Engineer: The target is a PqqD family protein: MTPDSVPVPRLDVRFRNIRGQVLIARGEDALELTEAAAFVFRRIDGTRTVRRIGEELAAEYGIGADEAVTDAGDVLTHLAEAGFIGVEAPSS

The starting antibody Fv, numbered sequentially along each chain, is: VH: QVQLVQSGAEVKKPGASVKVSCKASGYTFINHPMHWVRQAPGQGLEWMGRIDAGDGETKYAPRLQDRVTMTRDTSTSTVYMELSSLRSEDTAVYYCARGRVAFHQIAYWGQGTTVTVSS VL: DVVMTQSPLSLPVTLGQPASISCKSSQSLQDKFGFNYLNWFQQRPGQSPRRLIYEASTRASGVPDRFSGSGSGTDFTLKISRVEAEDVGVYYCMQDFQLPFTFGQGTRLEIK

Co-folded model of the target and the binder:
């Protein structure tokens, strides 16, 4: 994923949030997220770019924007490759 | 910018304890795990454990778990690693290293603290 | 514990020539989604380690593109396409698949 990519939520993903930890499941697959990875997951709405999600992560977790965009992008790439989210091309 | 500034070199006798500090700045301290890794002279790297700076939860390497204690002070953004019952083989450079916010990966390293254990 | 084995342990290289370092794990570092929990660090003389590569093949921010990582499962490789003088140091692989995290023995790269 690039910073201009737009991640898309999947309706068949289930989740449970306990003290900022999220377990997400789709069919037989399950994935535990860190608190910050869960924050990134919850920002996915089909309109936010990776860059915007990263900037929101930076503000919430008090880290530099470049680090946060990289971390958010890595989380979103993992989620997409594991089949928990979709990705659309960026729109201008 | 992330900075991890460690306490100064220590010289200890066998059987003593050492407590190394690592002061963090340039990020929100409670949001990142802190790892400790050591390197004996001319040797490779050994992971000692990690502490969650937010809730204080620790995970230690099994080889060290009965001698190592990691703590943190959120008011000073500082983590501590204490190693007890020191032996000569504990002579090493001790590094703190910050994990990524969304992953458990080691990302940024402190400058290192030399601990020398000699009889 | 996962045992990490590097080869070679000593790597003399002529400036401008490629270098290649192997890292093998005693068990697979790949999860059911295909992610490989293997990292590469560089330690220049007298300095702290620096992250080069994570997840087997992803370069960390600020790492020159002459560094590349590849491999999966139990077999991984770090390559330097054209060695520069600043690349002198020791290179470590590390697995973060399971606790305790473990490192390879290190590969010392020197300019001959």
């Amino acid at each position: 994923m690039t910073p201009d990519s737009v991640p898309v939520p999947r309706l068949d993903v289930r989740f449970r949030n306990i003290r900022g930890q999220v377990l997400i499941a789709r069919g037989e697959d399950a994935l535990e997220l860190t608190e910050a990875a869960a924050f990134v997951f919850r920002r996915i709405d089909g309109t936010r770019t990776v860059r915007r999600i990263g900037e929101e992560l930076a503000a919430e977790y008090g880290i530099g924007a470049d680090e946060a965009v990289t971390d958010a992008g890595d989380v979103l790439t993992h989620l997409a490759e594991a089949g928990f989210i979709g990705v659309e091309a960026p729109s201008s | 910018q992330v900075q991890l500034v460690q306490s100064g070199a220590e010289v200890k006798k066998p059987g003593a304890s050492v407590k190394v500090s690592c002061k963090a700045s340039g990020y929100t301290f409670i949001n990142h795990p802190m790892h400790w890794v050591r390197q004996a002279p001319g040797q490779g790297l050994e992971w000692m454990g990690r502490i969650d700076a937010g809730d204080g939860e620790t995970k230690y390497a099994p080889r060290l778990q009965d001698r190592v204690t990691m703590t943190r002070d959120t008011s000073t953004s500082t983590v501590y690693m204490e190693l007890s019952s020191l032996r000569s083989e504990d002579t090493a450079v001790y590094y703190c290293a910050r994990g990524r916010v969304a992953f458990h990966q080691i990302a940024y390293w402190g400058q290192g603290t030399t601990v020398t254990v000699s009889s | 514990d996962v045992v990490m084995t590097q080869s070679p342990l000593s790597l003399p290289v002529t400036l401008g020539q490629p270098a290649s370092i192997s890292c093998k794990s005693s068990q697979s570092l790949q999860d059911k989604f295909g992610f490989n929990y293997l990292n590469w660090f560089q330690q220049r003389p007298g300095q702290s380690p620096r992250r080069l590569i994570y997840e087997a093949s992803t370069r960390a921010s600020g790492v020159p593109d002459r560094f590349s990582g590849s491999g999966s499962g139990t077999d991984f490789t770090l390559k330097i396409s054209r060695v520069e003088a600043e690349d002198v140091g020791v290179y470590y692989c590390m697995q973060d698949f399971q606790l305790p995290f473990t490192f390879g023995q290190g590969t010392r790269l020197e300019i001959k």

Every structure and binding verdict here is a prediction from modelling, not a measurement.

Does methionine in place of heavy-chain Ala107 compromise recognition of the target?

Analyst: No, predicted recognition is essentially unaffected. This CDR-H3 alanine has no steady target contact. Methionine reaches target Glu67, but the added packing apparently brings little, so alanine stays.

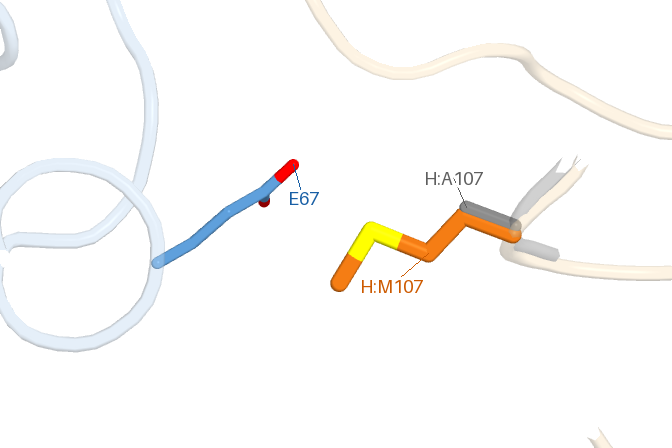
Methionine (orange) in place of heavy-chain Ala107 (gray), with target Glu67 (blue). Throughout, dashed lines are the polar contacts of just the one model drawn; the description keeps to bonds found in a majority of the models.

Engineer: The variant with isoleucine in place of light-chain Phe33 binds about as well as the incumbent. True or false?

Analyst: False; it is predicted to bind worse. The CDR-L1 phenylalanine lies against target Asp29, Leu31, Ala82 and Phe84, whereas isoleucine keeps only Ala82. Although heavy-chain His104 gains packing on target Thr34, the smaller side chain probably covers this largely hydrophobic patch too poorly. Phenylalanine stays.

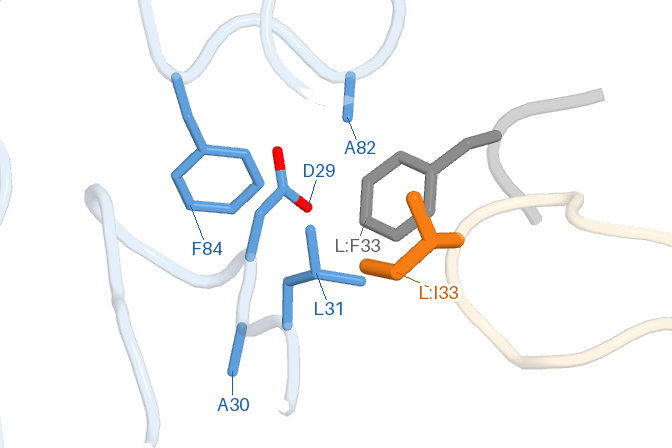
Isoleucine in place of light-chain Phe33, with target Asp29, Leu31, Ala82 and Phe84.

Engineer: Does valine in place of heavy-chain Ala102 make the binder less effective?

Analyst: No, about equally effective in the prediction. Valine keeps this CDR-H3 position's backbone hydrogen bond to target Thr34 and adds packing against Ala36, Asp71 and Val75. Heavy-chain Val101 loses target Asp71 while other contacts appear elsewhere. With no clear net benefit, alanine remains.

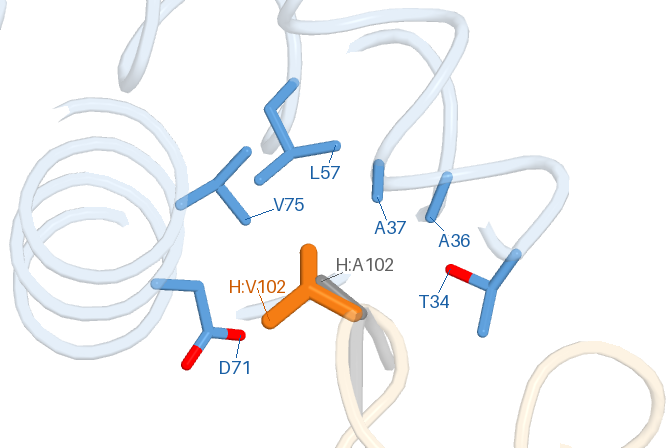
Valine in place of heavy-chain Ala102, with target Thr34, Ala36, Asp71 and Val75.

Engineer: Tag the variant with serine in place of heavy-chain Ala102 and histidine in place of light-chain Tyr37: better, worse or tie.

Analyst: Better, as modelled, and it becomes the incumbent. Serine keeps the bond to target Thr34, touches Ala37, and hydrogen-bonds to Asp71 through both backbone and hydroxyl. Neither residue at light-chain position 37, in CDR-L1, steadily contacts the target. Serine's bonds are a plausible cause, but the mutations are not tested separately.

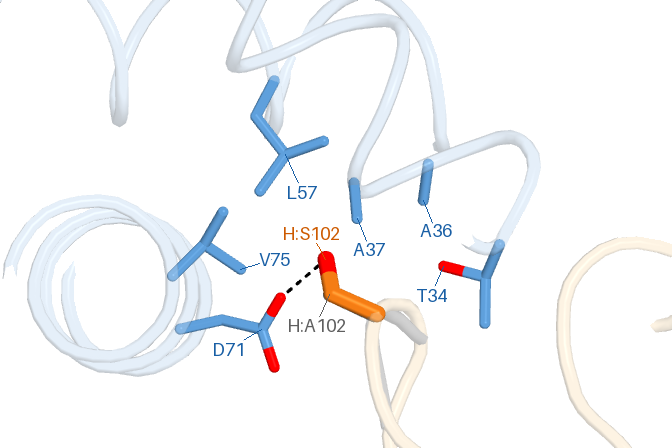
Serine in place of heavy-chain Ala102, with target Thr34, Ala37 and Asp71.

Engineer: Do isoleucine in place of heavy-chain Tyr108 and tryptophan in place of light-chain Tyr54 push affinity up or down?

Analyst: Down, by prediction, so both tyrosines stay. At the light-chain framework position, tryptophan still rests on target Asp74 but loses tyrosine's hydrogen bond to it. In CDR-H3, isoleucine gives up a glancing contact with target Glu67. Light-chain Glu55 also stops packing against target His78, despite gains elsewhere. The lost bond may matter, though either mutation could be responsible.

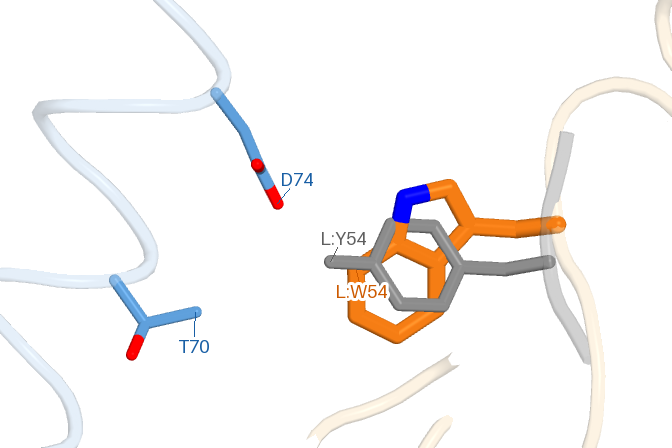
Tryptophan in place of light-chain Tyr54, with target Thr70 and Asp74.

Engineer: Does leucine in place of heavy-chain Val101 make the binder stick better?

Analyst: Yes, predicted binding improves, and leucine is carried forward. The CDR-H3 valine touches target Tyr61, Ile63 and Asp71. Leucine keeps the first two and trades the aspartate for target Ala36 and Leu57. Its longer reach probably places it in more suitably hydrophobic surroundings.

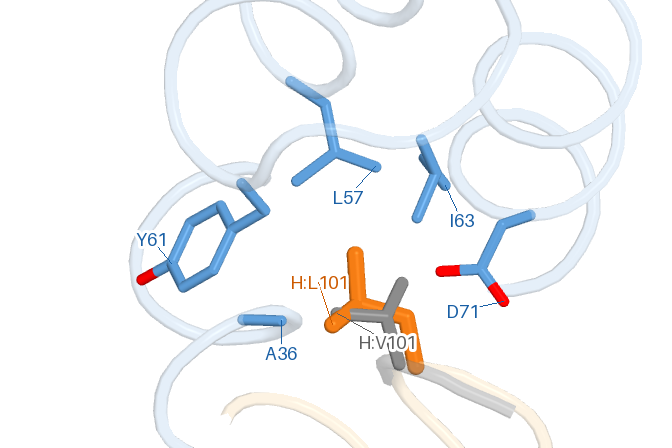
Leucine in place of heavy-chain Val101, with target Ala36, Leu57, Tyr61, Ile63 and Asp71.

Engineer: Do lysine in place of heavy-chain Arg98 and proline in place of heavy-chain Leu101 compromise recognition?

Analyst: Yes, predicted recognition is severely compromised, and both are dropped. Lysine preserves the salt bridge to target Glu67, but proline abandons leucine's hydrophobic cluster and touches only target Asp71. CDR-H1 contacts around target Tyr61 also rearrange. Lost packing and proline's constrained backbone are likely causes, although lysine may contribute.

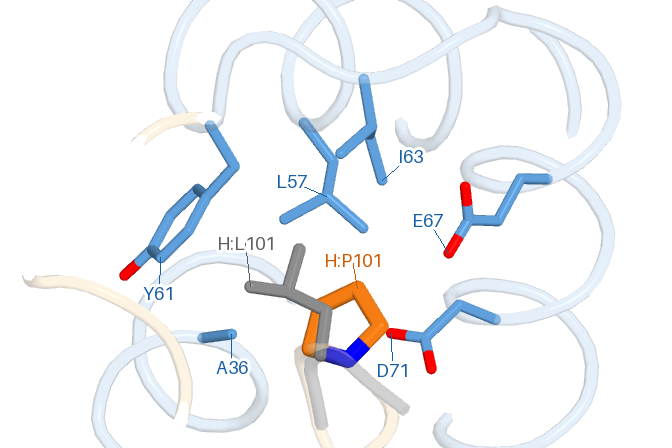
Proline in place of heavy-chain Leu101, with target Ala36, Leu57, Tyr61, Ile63 and Asp71.

Engineer: With tryptophan in place of light-chain Phe33, the variant and incumbent bind about equally. True or false?

Analyst: True, as computed. Tryptophan covers the same target residues as phenylalanine, while light-chain Lys32 loses its hydrogen bond to the backbone of target Ala30. Given the isoleucine result, this patch seems to prefer an aromatic ring without rewarding a larger one. Phenylalanine remains.

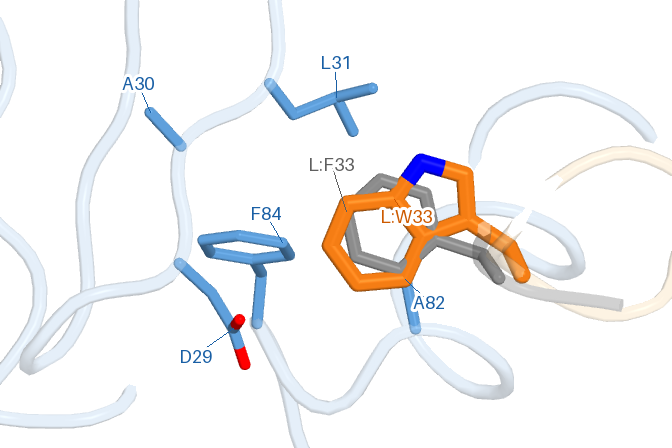
Tryptophan in place of light-chain Phe33, with target Asp29, Leu31, Ala82 and Phe84.

Engineer: Does tyrosine in place of heavy-chain Ser102 render the binder less effective?

Analyst: Yes, it is predicted to be far less effective, so serine stays. The variant has no reliable bound structure, so its contacts are unknown. Alanine, valine and serine all fit beside target Thr34, suggesting that tyrosine is too bulky.

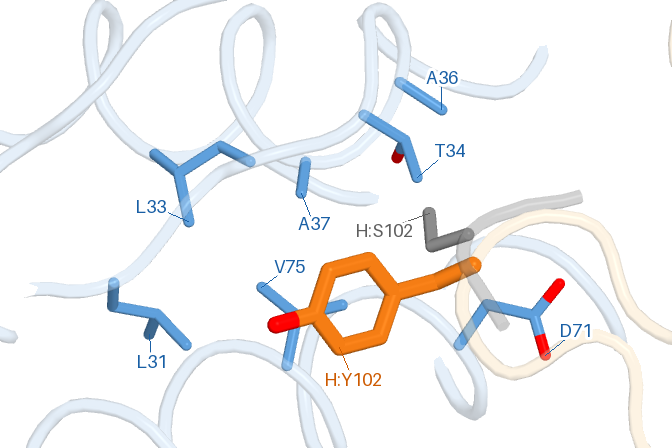
Tyrosine in place of heavy-chain Ser102, with target Thr34, Ala37 and Asp71.

Engineer: Better, worse or tie: tyrosine in place of heavy-chain Arg100, plus tryptophan in place of light-chain Lys32?

Analyst: Far worse in the prediction, and neither is kept. The CDR-H3 arginine forms salt bridges with target Asp71 and Asp74, and the CDR-L1 lysine bonds to target Ala30. The variant cannot be placed confidently. Removing positive charges facing an acidic surface plausibly hurts, but neither mutation can be singled out.

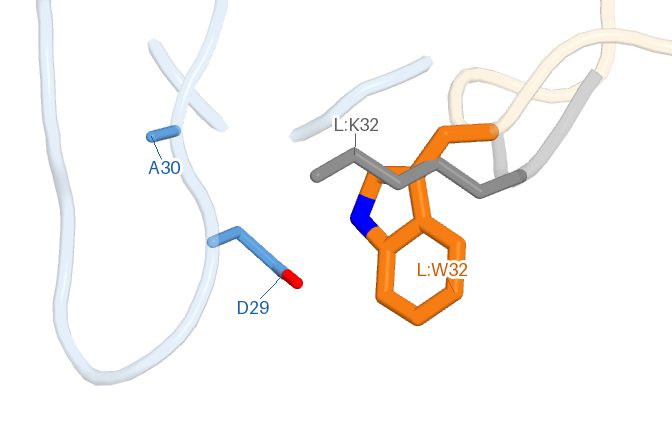
Tryptophan in place of light-chain Lys32, overlaid on the incumbent's pose, with target Asp29 and Ala30.

Engineer: Which way does asparagine in place of heavy-chain Arg98 push affinity?

Analyst: Predicted affinity goes sharply down, so this CDR-H3 arginine stays. No trustworthy pose emerges. Arginine and lysine can both form a salt bridge with target Glu67; short, neutral asparagine cannot, which may explain the drop.

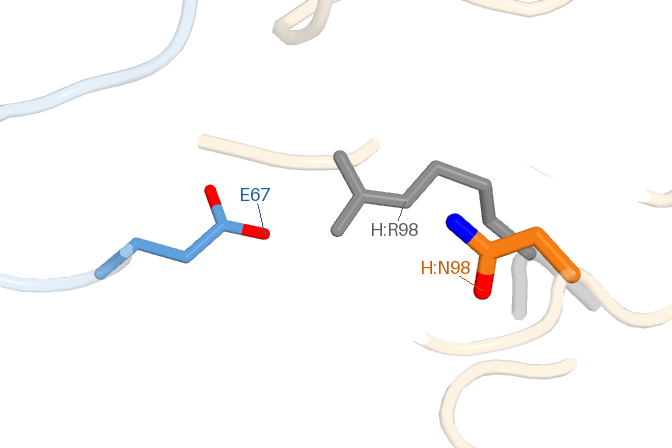
Asparagine in place of heavy-chain Arg98, with target Glu67.

Engineer: Does the binder stick better with arginine in place of light-chain Phe35?

Analyst: No, modelled binding stays roughly where it was. The CDR-L1 phenylalanine lies against target His78 and Glu81. Arginine keeps His78 and hydrogen-bonds to it, but loses Glu81, and some other light-chain packing disappears. These changes may cancel out, and phenylalanine is retained.

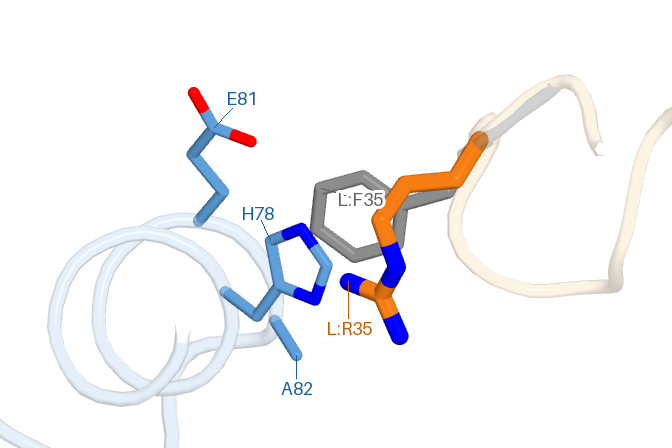
Arginine in place of light-chain Phe35, with target His78, Glu81 and Ala82.

Engineer: Does isoleucine in place of heavy-chain Pro33 compromise recognition?

Analyst: No, predicted recognition improves, making this variant the incumbent. Neither residue at this CDR-H1 position steadily touches the target, and heavy-chain His32 loses its packing against target Ile63. The contacts do not explain the gain.

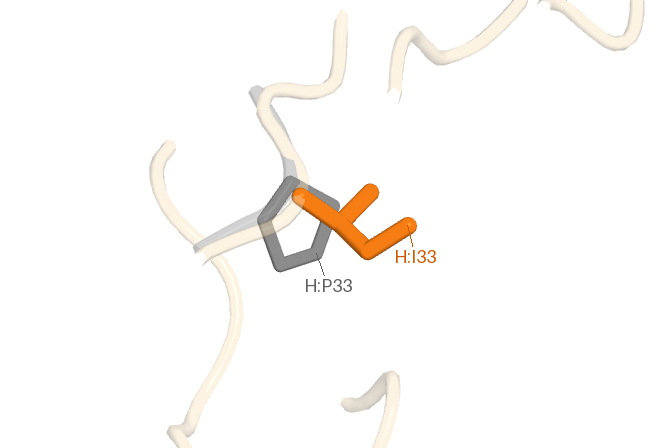
Isoleucine in place of heavy-chain Pro33, with no target residue close enough to show.

Engineer: On this incumbent, methionine in place of heavy-chain Ala107 leaves binding about equal. True or false?

Analyst: True, by prediction. Methionine again reaches target Glu67, but heavy-chain Tyr108 loses its contact there. One contact seems merely to replace another, and alanine stays.

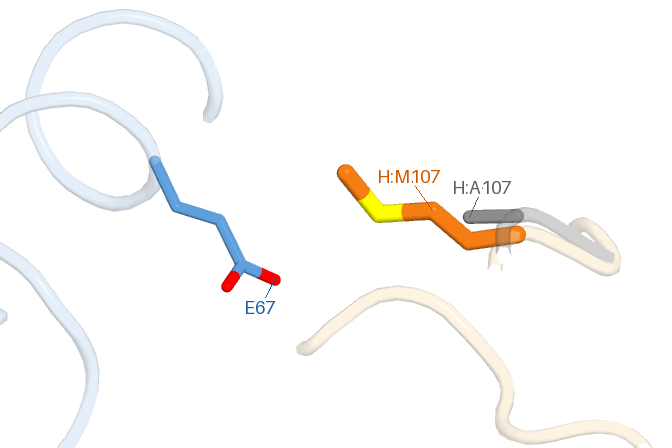
Methionine in place of heavy-chain Ala107, with target Glu67.

Engineer: Does tryptophan in place of light-chain Phe101 make the binder less effective?

Analyst: No, it is expected to be about equally effective. Neither ring at this CDR-L3 position makes a lasting target contact, so the extra bulk seems to offer nothing. Phenylalanine stays.

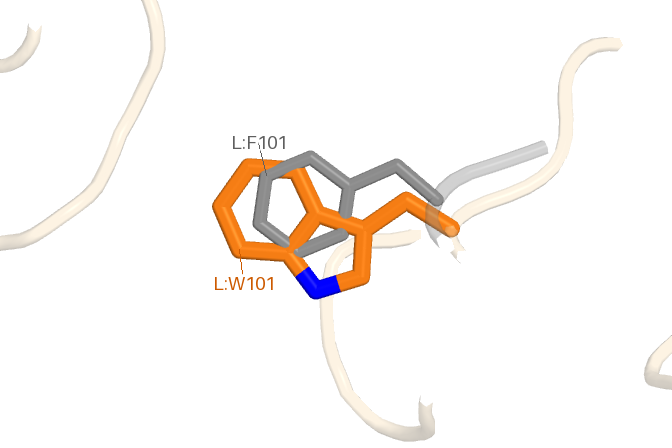
Tryptophan in place of light-chain Phe101, with no target residue close enough to show.

Engineer: Tag threonine in place of heavy-chain Ile30: better, worse or tie.

Analyst: A predicted tie, so isoleucine remains. Neither side chain at this CDR-H1 position steadily engages the target, which may be why the added polarity matters little.

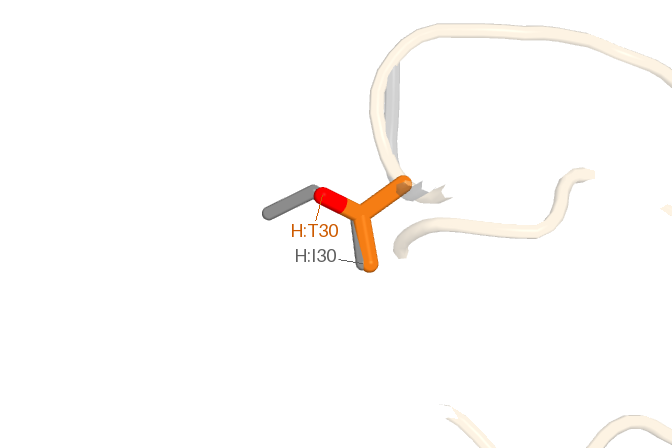
Threonine in place of heavy-chain Ile30, with no target residue close enough to show.

Engineer: Which design is best overall?

Analyst: The one carrying heavy-chain Ile33, Leu101 and Ser102 with light-chain His37. It is predicted to bind far better than the start, with a confidently modelled interface: VH: QVQLVQSGAEVKKPGASVKVSCKASGYTFINHIMHWVRQAPGQGLEWMGRIDAGDGETKYAPRLQDRVTMTRDTSTSTVYMELSSLRSEDTAVYYCARGRLSFHQIAYWGQGTTVTVSS VL: DVVMTQSPLSLPVTLGQPASISCKSSQSLQDKFGFNHLNWFQQRPGQSPRRLIYEASTRASGVPDRFSGSGSGTDFTLKISRVEAEDVGVYYCMQDFQLPFTFGQGTRLEIK

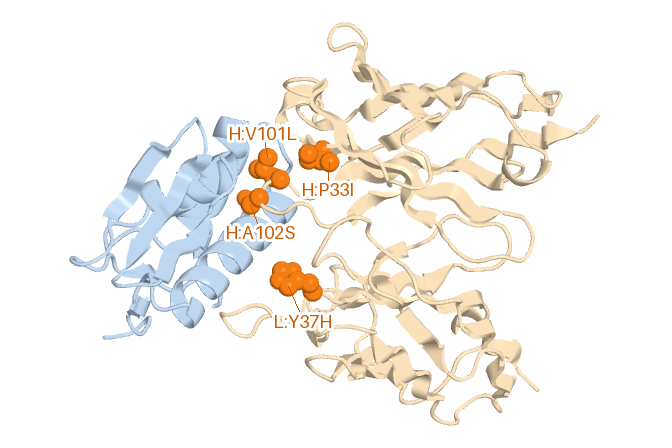
The final complex, with the target pale blue, the binder pale orange and side chains that differ from the start as orange spheres.

Engineer: What does this target want from a binder?

Analyst: The predictions favor a CDR-H3 that combines positive charge with close packing. Heavy-chain Arg98 pairs with target Glu67, and heavy-chain Arg100 with target Asp71 and Asp74. Heavy-chain position 101 suits leucine, which reaches the hydrophobic cluster around target Leu57, and position 102 suits a small residue, with serine adding hydrogen bonds. Heavy-chain Phe103, never varied, covers target Asp74, Val75 and His78, while heavy-chain Thr28 and Asn31 bond to the target backbone at Gly62 and Tyr61.

On the light chain, they favor an aromatic at position 33 and probably tyrosine at 54, bonded to target Asp74. Light-chain Glu55 and Phe35 meet target His78, with arginine tolerated at 35.

They argue against tyrosine's bulk at heavy-chain 102, a short neutral residue at heavy-chain 98 and losing the ring at light-chain 33. Proline at heavy-chain 101 and aromatics at heavy-chain 100 or light-chain 32 also look risky, though that evidence comes only from paired mutations.